Mutating an antibody Fv against a nucleoid-associated protein

The target is the nucleoid-associated protein of Hydrogenobacter thermophilus.

Target sequence: MNIAELIKSLKGFEGLLESLKDELRQRREMIQKDDLTIVFNGLGEVLEIKCSQDVKFGDIRNTLMELLNQAQDISRDMMMQAIKKRFGGILGF

Starting Fv, with heavy (H:) and light (L:) chains each numbered sequentially: VH: EVQLVESGGGLVKPGGSLKLSCAASGFTFSEYDMSWVRQSPEKRLEWVAEVAPFGSEKYYPDTLTGRFTISRDNAKNTLYLEMTSLRSEDTAMYYCASNVNGTIYWGQGTLVTVSA VL: DIVMTQSPSSLAVSVGEKVTMSCRSSQSLSFFINGLIMLAWFQQKPGQSPKMLIYWANIRASGVPDRFTGSGSGTDFTLTISSVQAEDLAVYYCKQTLNQNTFGGGTKLEIK

Computed backbone of the complex, before any changes:
Amino acid sequence: MNIAELIKSLKGFEGLLESLKDELRQRREMIQKDDLTIVFNGLGEVLEIKCSQDVKFGDIRNTLMELLNQAQDISRDMMMQAIKKRFGGILGF
Amino acid sequence: EVQLVESGGGLVKPGGSLKLSCAASGFTFSEYDMSWVRQSPEKRLEWVAEVAPFGSEKYYPDTLTGRFTISRDNAKNTLYLEMTSLRSEDTAMYYCASNVNGTIYWGQGTLVTVSA
Amino acid sequence: DIVMTQSPSSLAVSVGEKVTMSCRSSQSLSFFINGLIMLAWFQQKPGQSPKMLIYWANIRASGVPDRFTGSGSGTDFTLTISSVQAEDLAVYYCKQTLNQNTFGGGTKLEIK
């Protein structure tokens, strides 16, 4: 392998990582329970927390924790699948 | 010991619906992708669907759109395939499968027959 | 959509003979970023579910005897059984995993 081929391989890998990050950042997912709505992306970034009416924090604390944990689970699914798609079904799936 | 056991197959008329189940044991079900693969009477193998560990990401081949829905219930360690608008070409043995730590496990399959 | 074509559709050999079978893809299965060849071989014995033999074109899965050898690159792939045993009676499938998982039509191996 010559130096030009090595450089091309490294640039391809960097482009793949940028493509991965861009795909995940552009995803918009919304989950909702009771009056709460969470909007987040595939990088696990919470973009918005909405509440449809005035509520006390103590009244929504458990629902908020549940939604934040659910958002992390969904983001992990999105990340794992984006990685699998780019690196293939290595062992036949 | 990893085990996958399919159920819910049977005889159904064209246009009908059927929901398959796959009971999983012997591994932490919620950590692994799950897939459905079917085998026609002519022995052709076709990947049908895949679902990510938490059930939020689902994938289907471009040639099979709109009629099949994969899902999972991690509390019950169970994978599902809901099939609607069934056609004679959907007649096949349906397998669930998963790559668990580098080994691909398959169930024994459940037979779906679509016939007038 | 990547089309996988296997040949021959069937063959019969005696125990101890060498067998080769072919798999051709409609496009290269080499993934440009890591060079891995996204091709697997599966064995399905009568009345059983398929079992993976080979992945990445030439790596044997765990527990697979070394008489099974995968080779090839680009679009042309071969599975070789160096000395066939009676228990090798099966249908053999290739499968690509580069895009949307497609199987070949299979090669049926019979023992004379």

All structures and binding outcomes here are computed by a predictive model, and none has been measured.

The first variant, L:N101L in CDR-L3, is less likely to bind than the starting design, by the model. The asparagine only grazes target F93 (residues without a prefix are always the target's). Leucine might seem a natural partner for an aromatic ring, yet the model can no longer place the Fv with confidence. So faint a contact does not explain the loss, and the starting design remains the current lead.

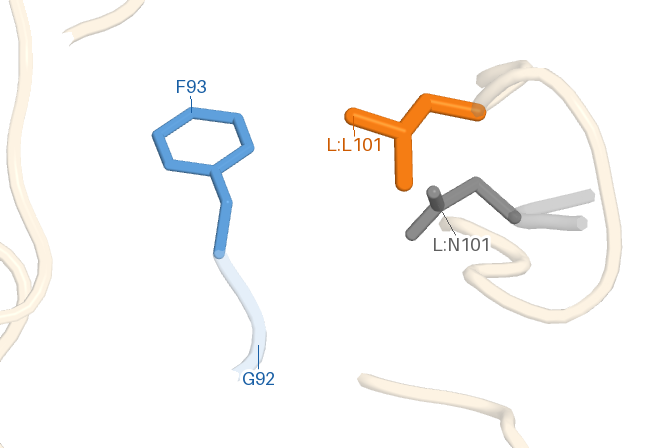
L:N101L near G92 and F93, with the old side chain in gray, the new one in orange and the target's residues in blue. These views use one predicted model apiece and draw its polar contacts as dashes; the description keeps to bonds found in a majority of the models.

H:D33T, in CDR-H1, is inferior by the score. The aspartate forms a salt bridge with K84, and the threonine variant has no reliable binding geometry. Small and uncharged, threonine probably gives up the ion pair without offering enough surface in exchange.

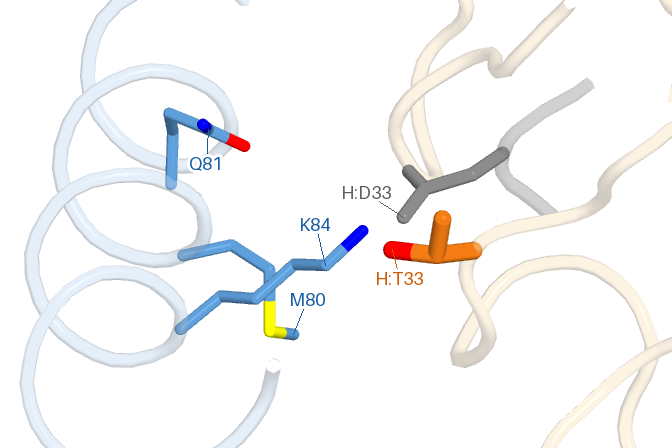
H:D33T beside M80, Q81 and K84.

The pair H:S35A + L:T97P also falls below the current lead by the score, leaving the complex uncertain. H:S35 in CDR-H1 rests against F93, while L:T97 in CDR-L3 lies against G89 and G92 and hydrogen-bonds to the G89 backbone. Both mutations remove a hydroxyl, and proline also constrains its loop. Either could be responsible.

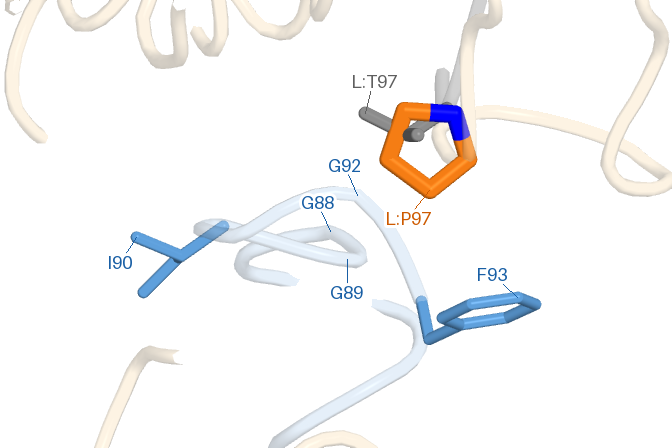
L:T97P near G88, G89, I90, G92 and F93, with the variant superimposed on the earlier complex.

H:A52Y, in CDR-H2, is about as likely to bind as the current lead, by the model. Alanine touches D77 and Q81, and tyrosine extends along the same helix to M80 and K84. The Fv shifts, however, parting H:E57 from Q81 and L:I33 from F13. The gains and losses appear to cancel, and alanine stays.

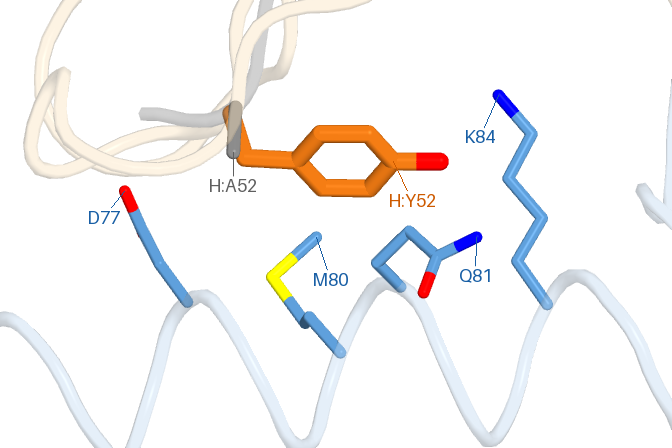
H:A52Y alongside D77, M80, Q81 and K84.

With the framework mutation L:Y55T, the model finds binding less likely. The tyrosine lies against L91 in the target's glycine-rich tail, and with threonine no convincing complex emerges. A broad ring presumably covers this hydrophobic spot in a way that a short side chain cannot.

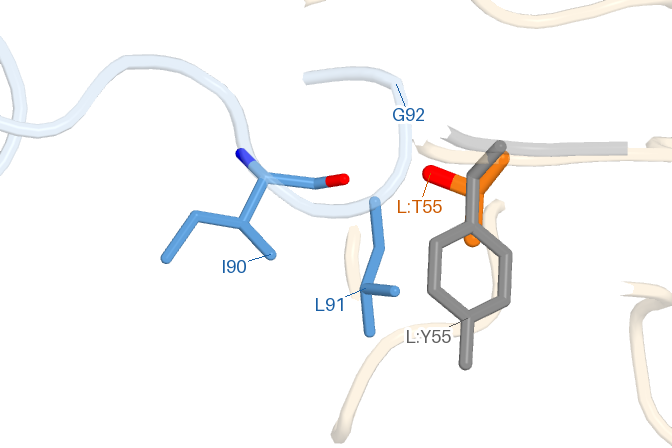
L:Y55T near I90, L91 and G92, with the variant overlaid on the earlier complex.

H:F54Y, in CDR-H2, proves inferior by the score. The phenylalanine packs against D73, R76 and D77, and its backbone hydrogen-bonds to D77. Tyrosine adds only a hydroxyl, yet the predicted placement becomes unreliable. The site may favor a nonpolar ring against the carbon portions of these charged side chains.

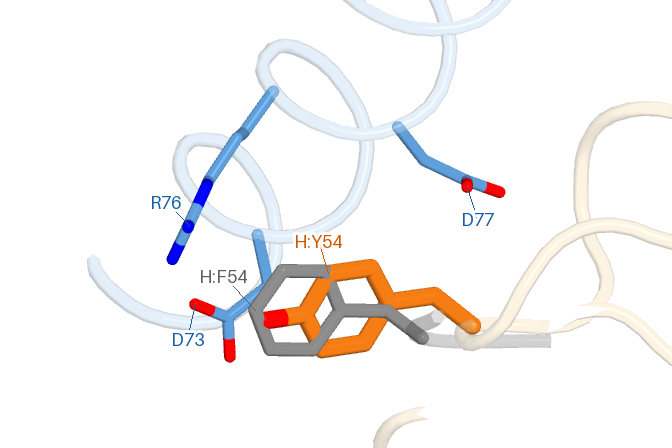
H:F54Y beside D73, R76 and D77.

Next door, H:P53H makes the Fv less likely to bind, by the model. Proline merely brushes D77, and the histidine variant yields no well-defined complex. Proline's contribution may be to shape CDR-H2, whose next few residues hydrogen-bond to D77.

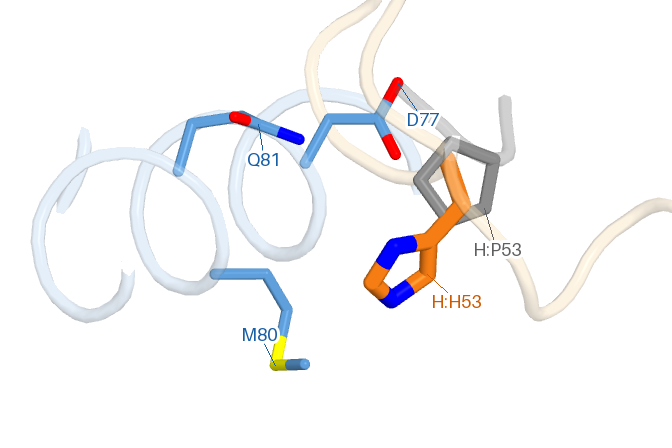
H:P53H near D77, M80 and Q81, with the variant superimposed on the earlier complex.

H:P53E + H:N99Q is inferior by the score, again without a dependable placement. This variant removes the same proline, puts a negative charge near D77, and lengthens a CDR-H3 residue that only just reaches L91. Proline loss alone could account for the result, so the glutamine cannot be judged separately.

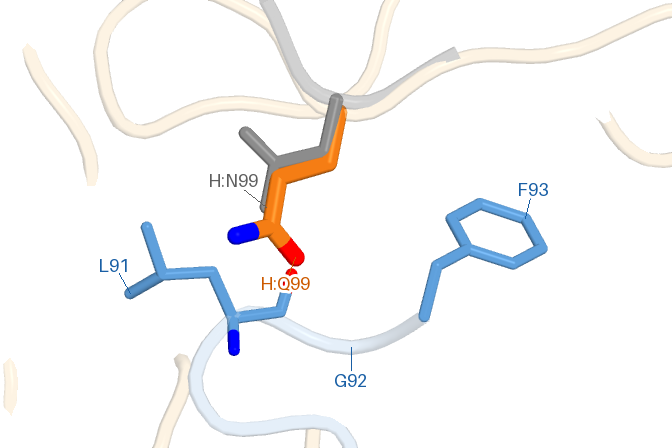
H:N99Q near L91, G92 and F93, with the variant overlaid on the earlier complex.

For H:F54R + L:A40S, the model rates binding less likely and settles on no clear arrangement. Arginine could in principle pair with D73 or D77, but it sacrifices the ring and brings a positive charge toward R76. L:A40 in CDR-L1 has only marginal contact with G92. The result fits a preference for phenylalanine at H:54, although the serine may contribute.

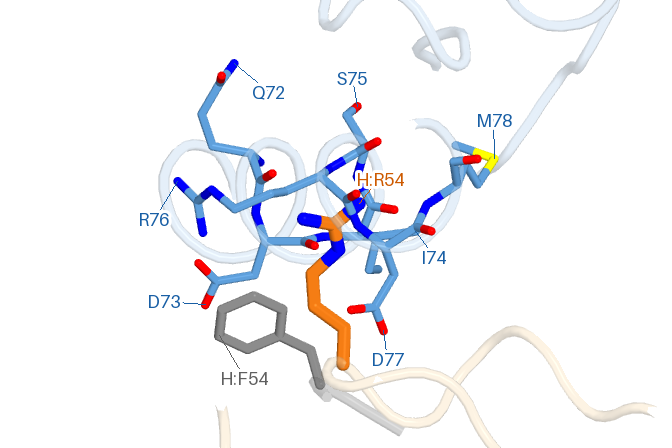
H:F54R beside the stretch from Q72 to M78, with the variant superimposed on the earlier complex.

H:D33F is superior by the score and becomes the current lead. The aspartate's salt bridge gives way to a ring packed against M80, Q81 and K84. The Fv shifts, bringing H:F54 onto M80, L:F31 onto K85 and L:Y55 onto I90, while H:E57 leaves Q81. Methionine and the long carbon chain of lysine offer a good seat for an aromatic ring. Taken with H:D33T, this suggests that the charge is dispensable if enough packing replaces it.

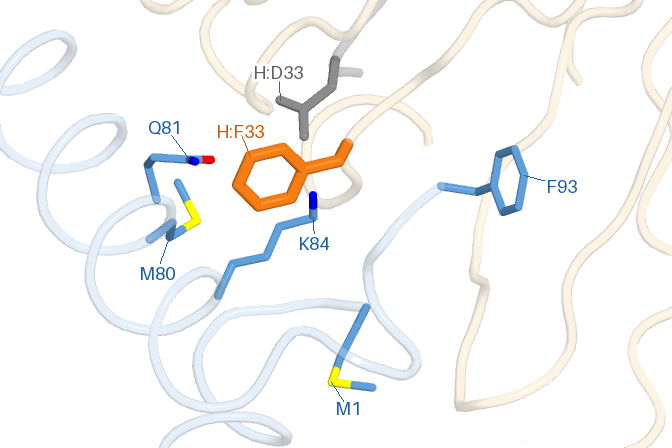
H:D33F with M80, Q81, K84 and F93.

L:N101Q is less likely to bind than this new lead, by the model. The asparagine now skims G92, whereas glutamine makes no consistent contact. The complex shifts, H:A97 and H:W106 lose F93, and H:F54 loses M80. Since both leucine and glutamine fare worse here, asparagine's particular size and polarity may help the two chains accommodate the target's tail.

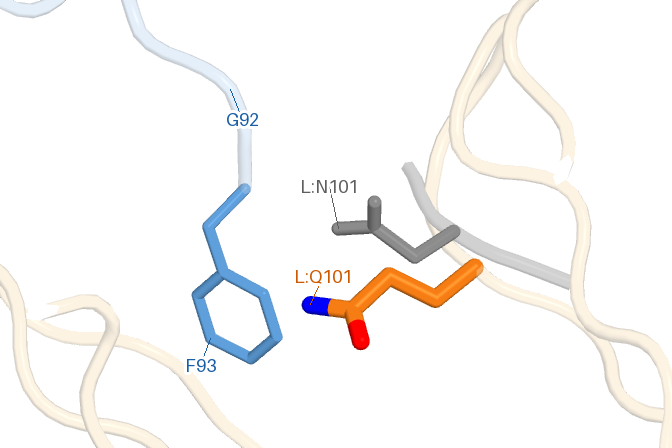
L:N101Q near G92 and F93.

The double mutation H:E57Y + H:N101L is superior by the score, and both changes pass into the current lead. In CDR-H2, glutamate had a salt bridge with R27, a backbone hydrogen bond to D77, and packing against D77 and M78. Tyrosine hydrogen-bonds to both R27 and E29 and packs against I74, D77 and M78. Its hydroxyl can donate and accept, which suits a pair of opposite charges, while its ring suits the hydrophobic helix residues.

Nearby, H:S56 gains packing on D77, H:Y59 trades packing on Q81 for a hydrogen bond, and H:F54 leaves M80. In CDR-H3, H:N101 only grazed M1 and E5, and the leucine has no persistent contact in this variant. The contacts point toward tyrosine, but the two effects are not separated.

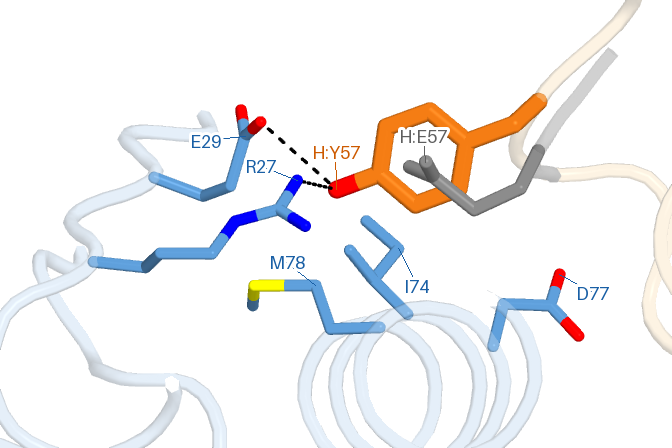
H:E57Y among R27, E29, I74, D77 and M78.

H:Y57A is far less likely to bind, by the model. Alanine touches only D77, through packing and a backbone hydrogen bond, abandoning R27, E29, I74 and M78. H:S56 loses its packing on D77, H:Y59 reverts to packing on Q81, and L:W56 leaves G89. A new contact between H:W47 and F93 does not compensate. This single mutation shows that the current lead relies heavily on the tyrosine side chain, which is retained.

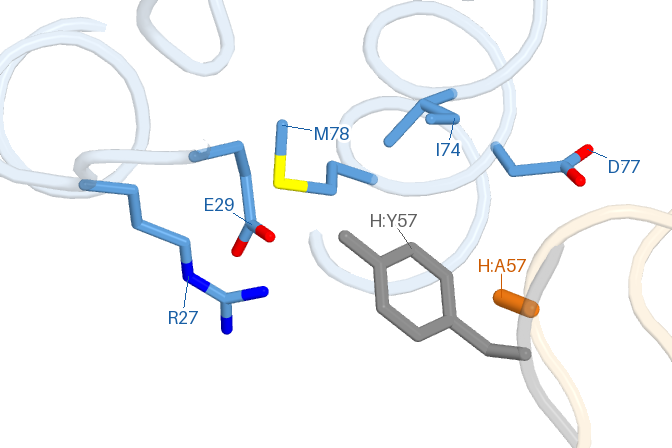
H:Y57A with R27, E29, I74, D77 and M78.

By the score, H:S35D is superior, and it joins the current lead. Aspartate packs against F93 just as serine did, so the differences lie elsewhere: H:F33 reaches G92, H:W47 meets F93 and H:E50 packs against K84, while L:W56 loses G89. A carboxylate is an unusual partner for a phenyl ring, and its own contact does not explain the gain. It may help seat the tail indirectly.

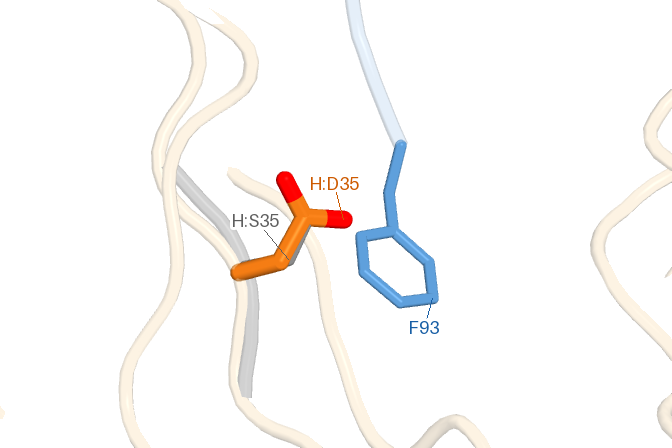
H:S35D beside F93.

H:N99A + L:M38L is inferior by the score and is not kept. In the current lead, H:N99 hydrogen-bonds to the backbones of G89 and G92 and packs along I90 to G92, whereas alanine only brushes I90 and L91. In CDR-L1, methionine rests on G88, but leucine makes only faint contact with F87 and G88. L:I33 gains L16, while H:F33 loses G92, H:E50 loses its packing on K84, and H:L101 loses a backbone hydrogen bond with I90. Both mutations seem to loosen the hold on the tail, and their shares are unknown.

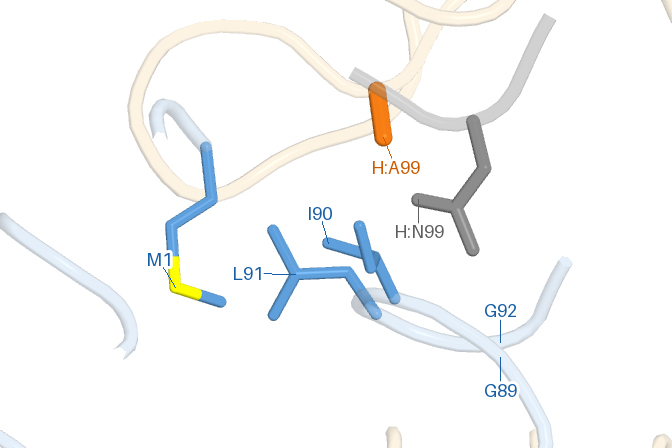
H:N99A near G89, I90, L91 and G92, with M1 also shown.

The best design overall carries H:D33F + H:S35D + H:E57Y + H:N101L. By the model, it is far more likely to bind than the starting Fv, and its interface is predicted with confidence.

Final sequence: VH: EVQLVESGGGLVKPGGSLKLSCAASGFTFSEYFMDWVRQSPEKRLEWVAEVAPFGSYKYYPDTLTGRFTISRDNAKNTLYLEMTSLRSEDTAMYYCASNVLGTIYWGQGTLVTVSA VL: DIVMTQSPSSLAVSVGEKVTMSCRSSQSLSFFINGLIMLAWFQQKPGQSPKMLIYWANIRASGVPDRFTGSGSGTDFTLTISSVQAEDLAVYYCKQTLNQNTFGGGTKLEIK

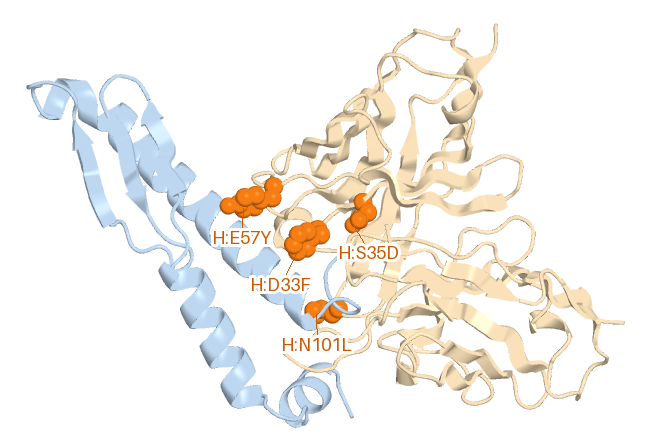
The final complex, with the target in pale blue, the Fv in pale orange and the mutated side chains as orange spheres.

The predictions favor a binder that holds two parts of this target. Along the helix from D73 to K84, they favor phenylalanine at H:33 against M80 and K84, phenylalanine at H:54 against D73, R76 and D77, and tyrosine at H:57 to cover I74 and M78 while reaching R27 and E29. H:P53 is best preserved, with H:F54 to H:S56 supplying hydrogen bonds to D77 and H:E50 providing a salt bridge to K84.

At the tail, the favored design surrounds F93 with mostly hydrophobic residues, including H:V37, H:W47, H:I104, H:W106 and L:F103, alongside aspartate at H:35 and asparagine at L:101. The exposed backbone takes hydrogen bonds from H:N99, the CDR-H3 main chain, L:W56, L:K95 and L:T97, while the rings of L:Y55 and L:W56 cover I90. The predictions discourage threonine at H:33 or L:55, alanine at H:57, even a conservative tyrosine at H:54, and treating lightly contacting residues such as H:P53 and L:N101 as free to change.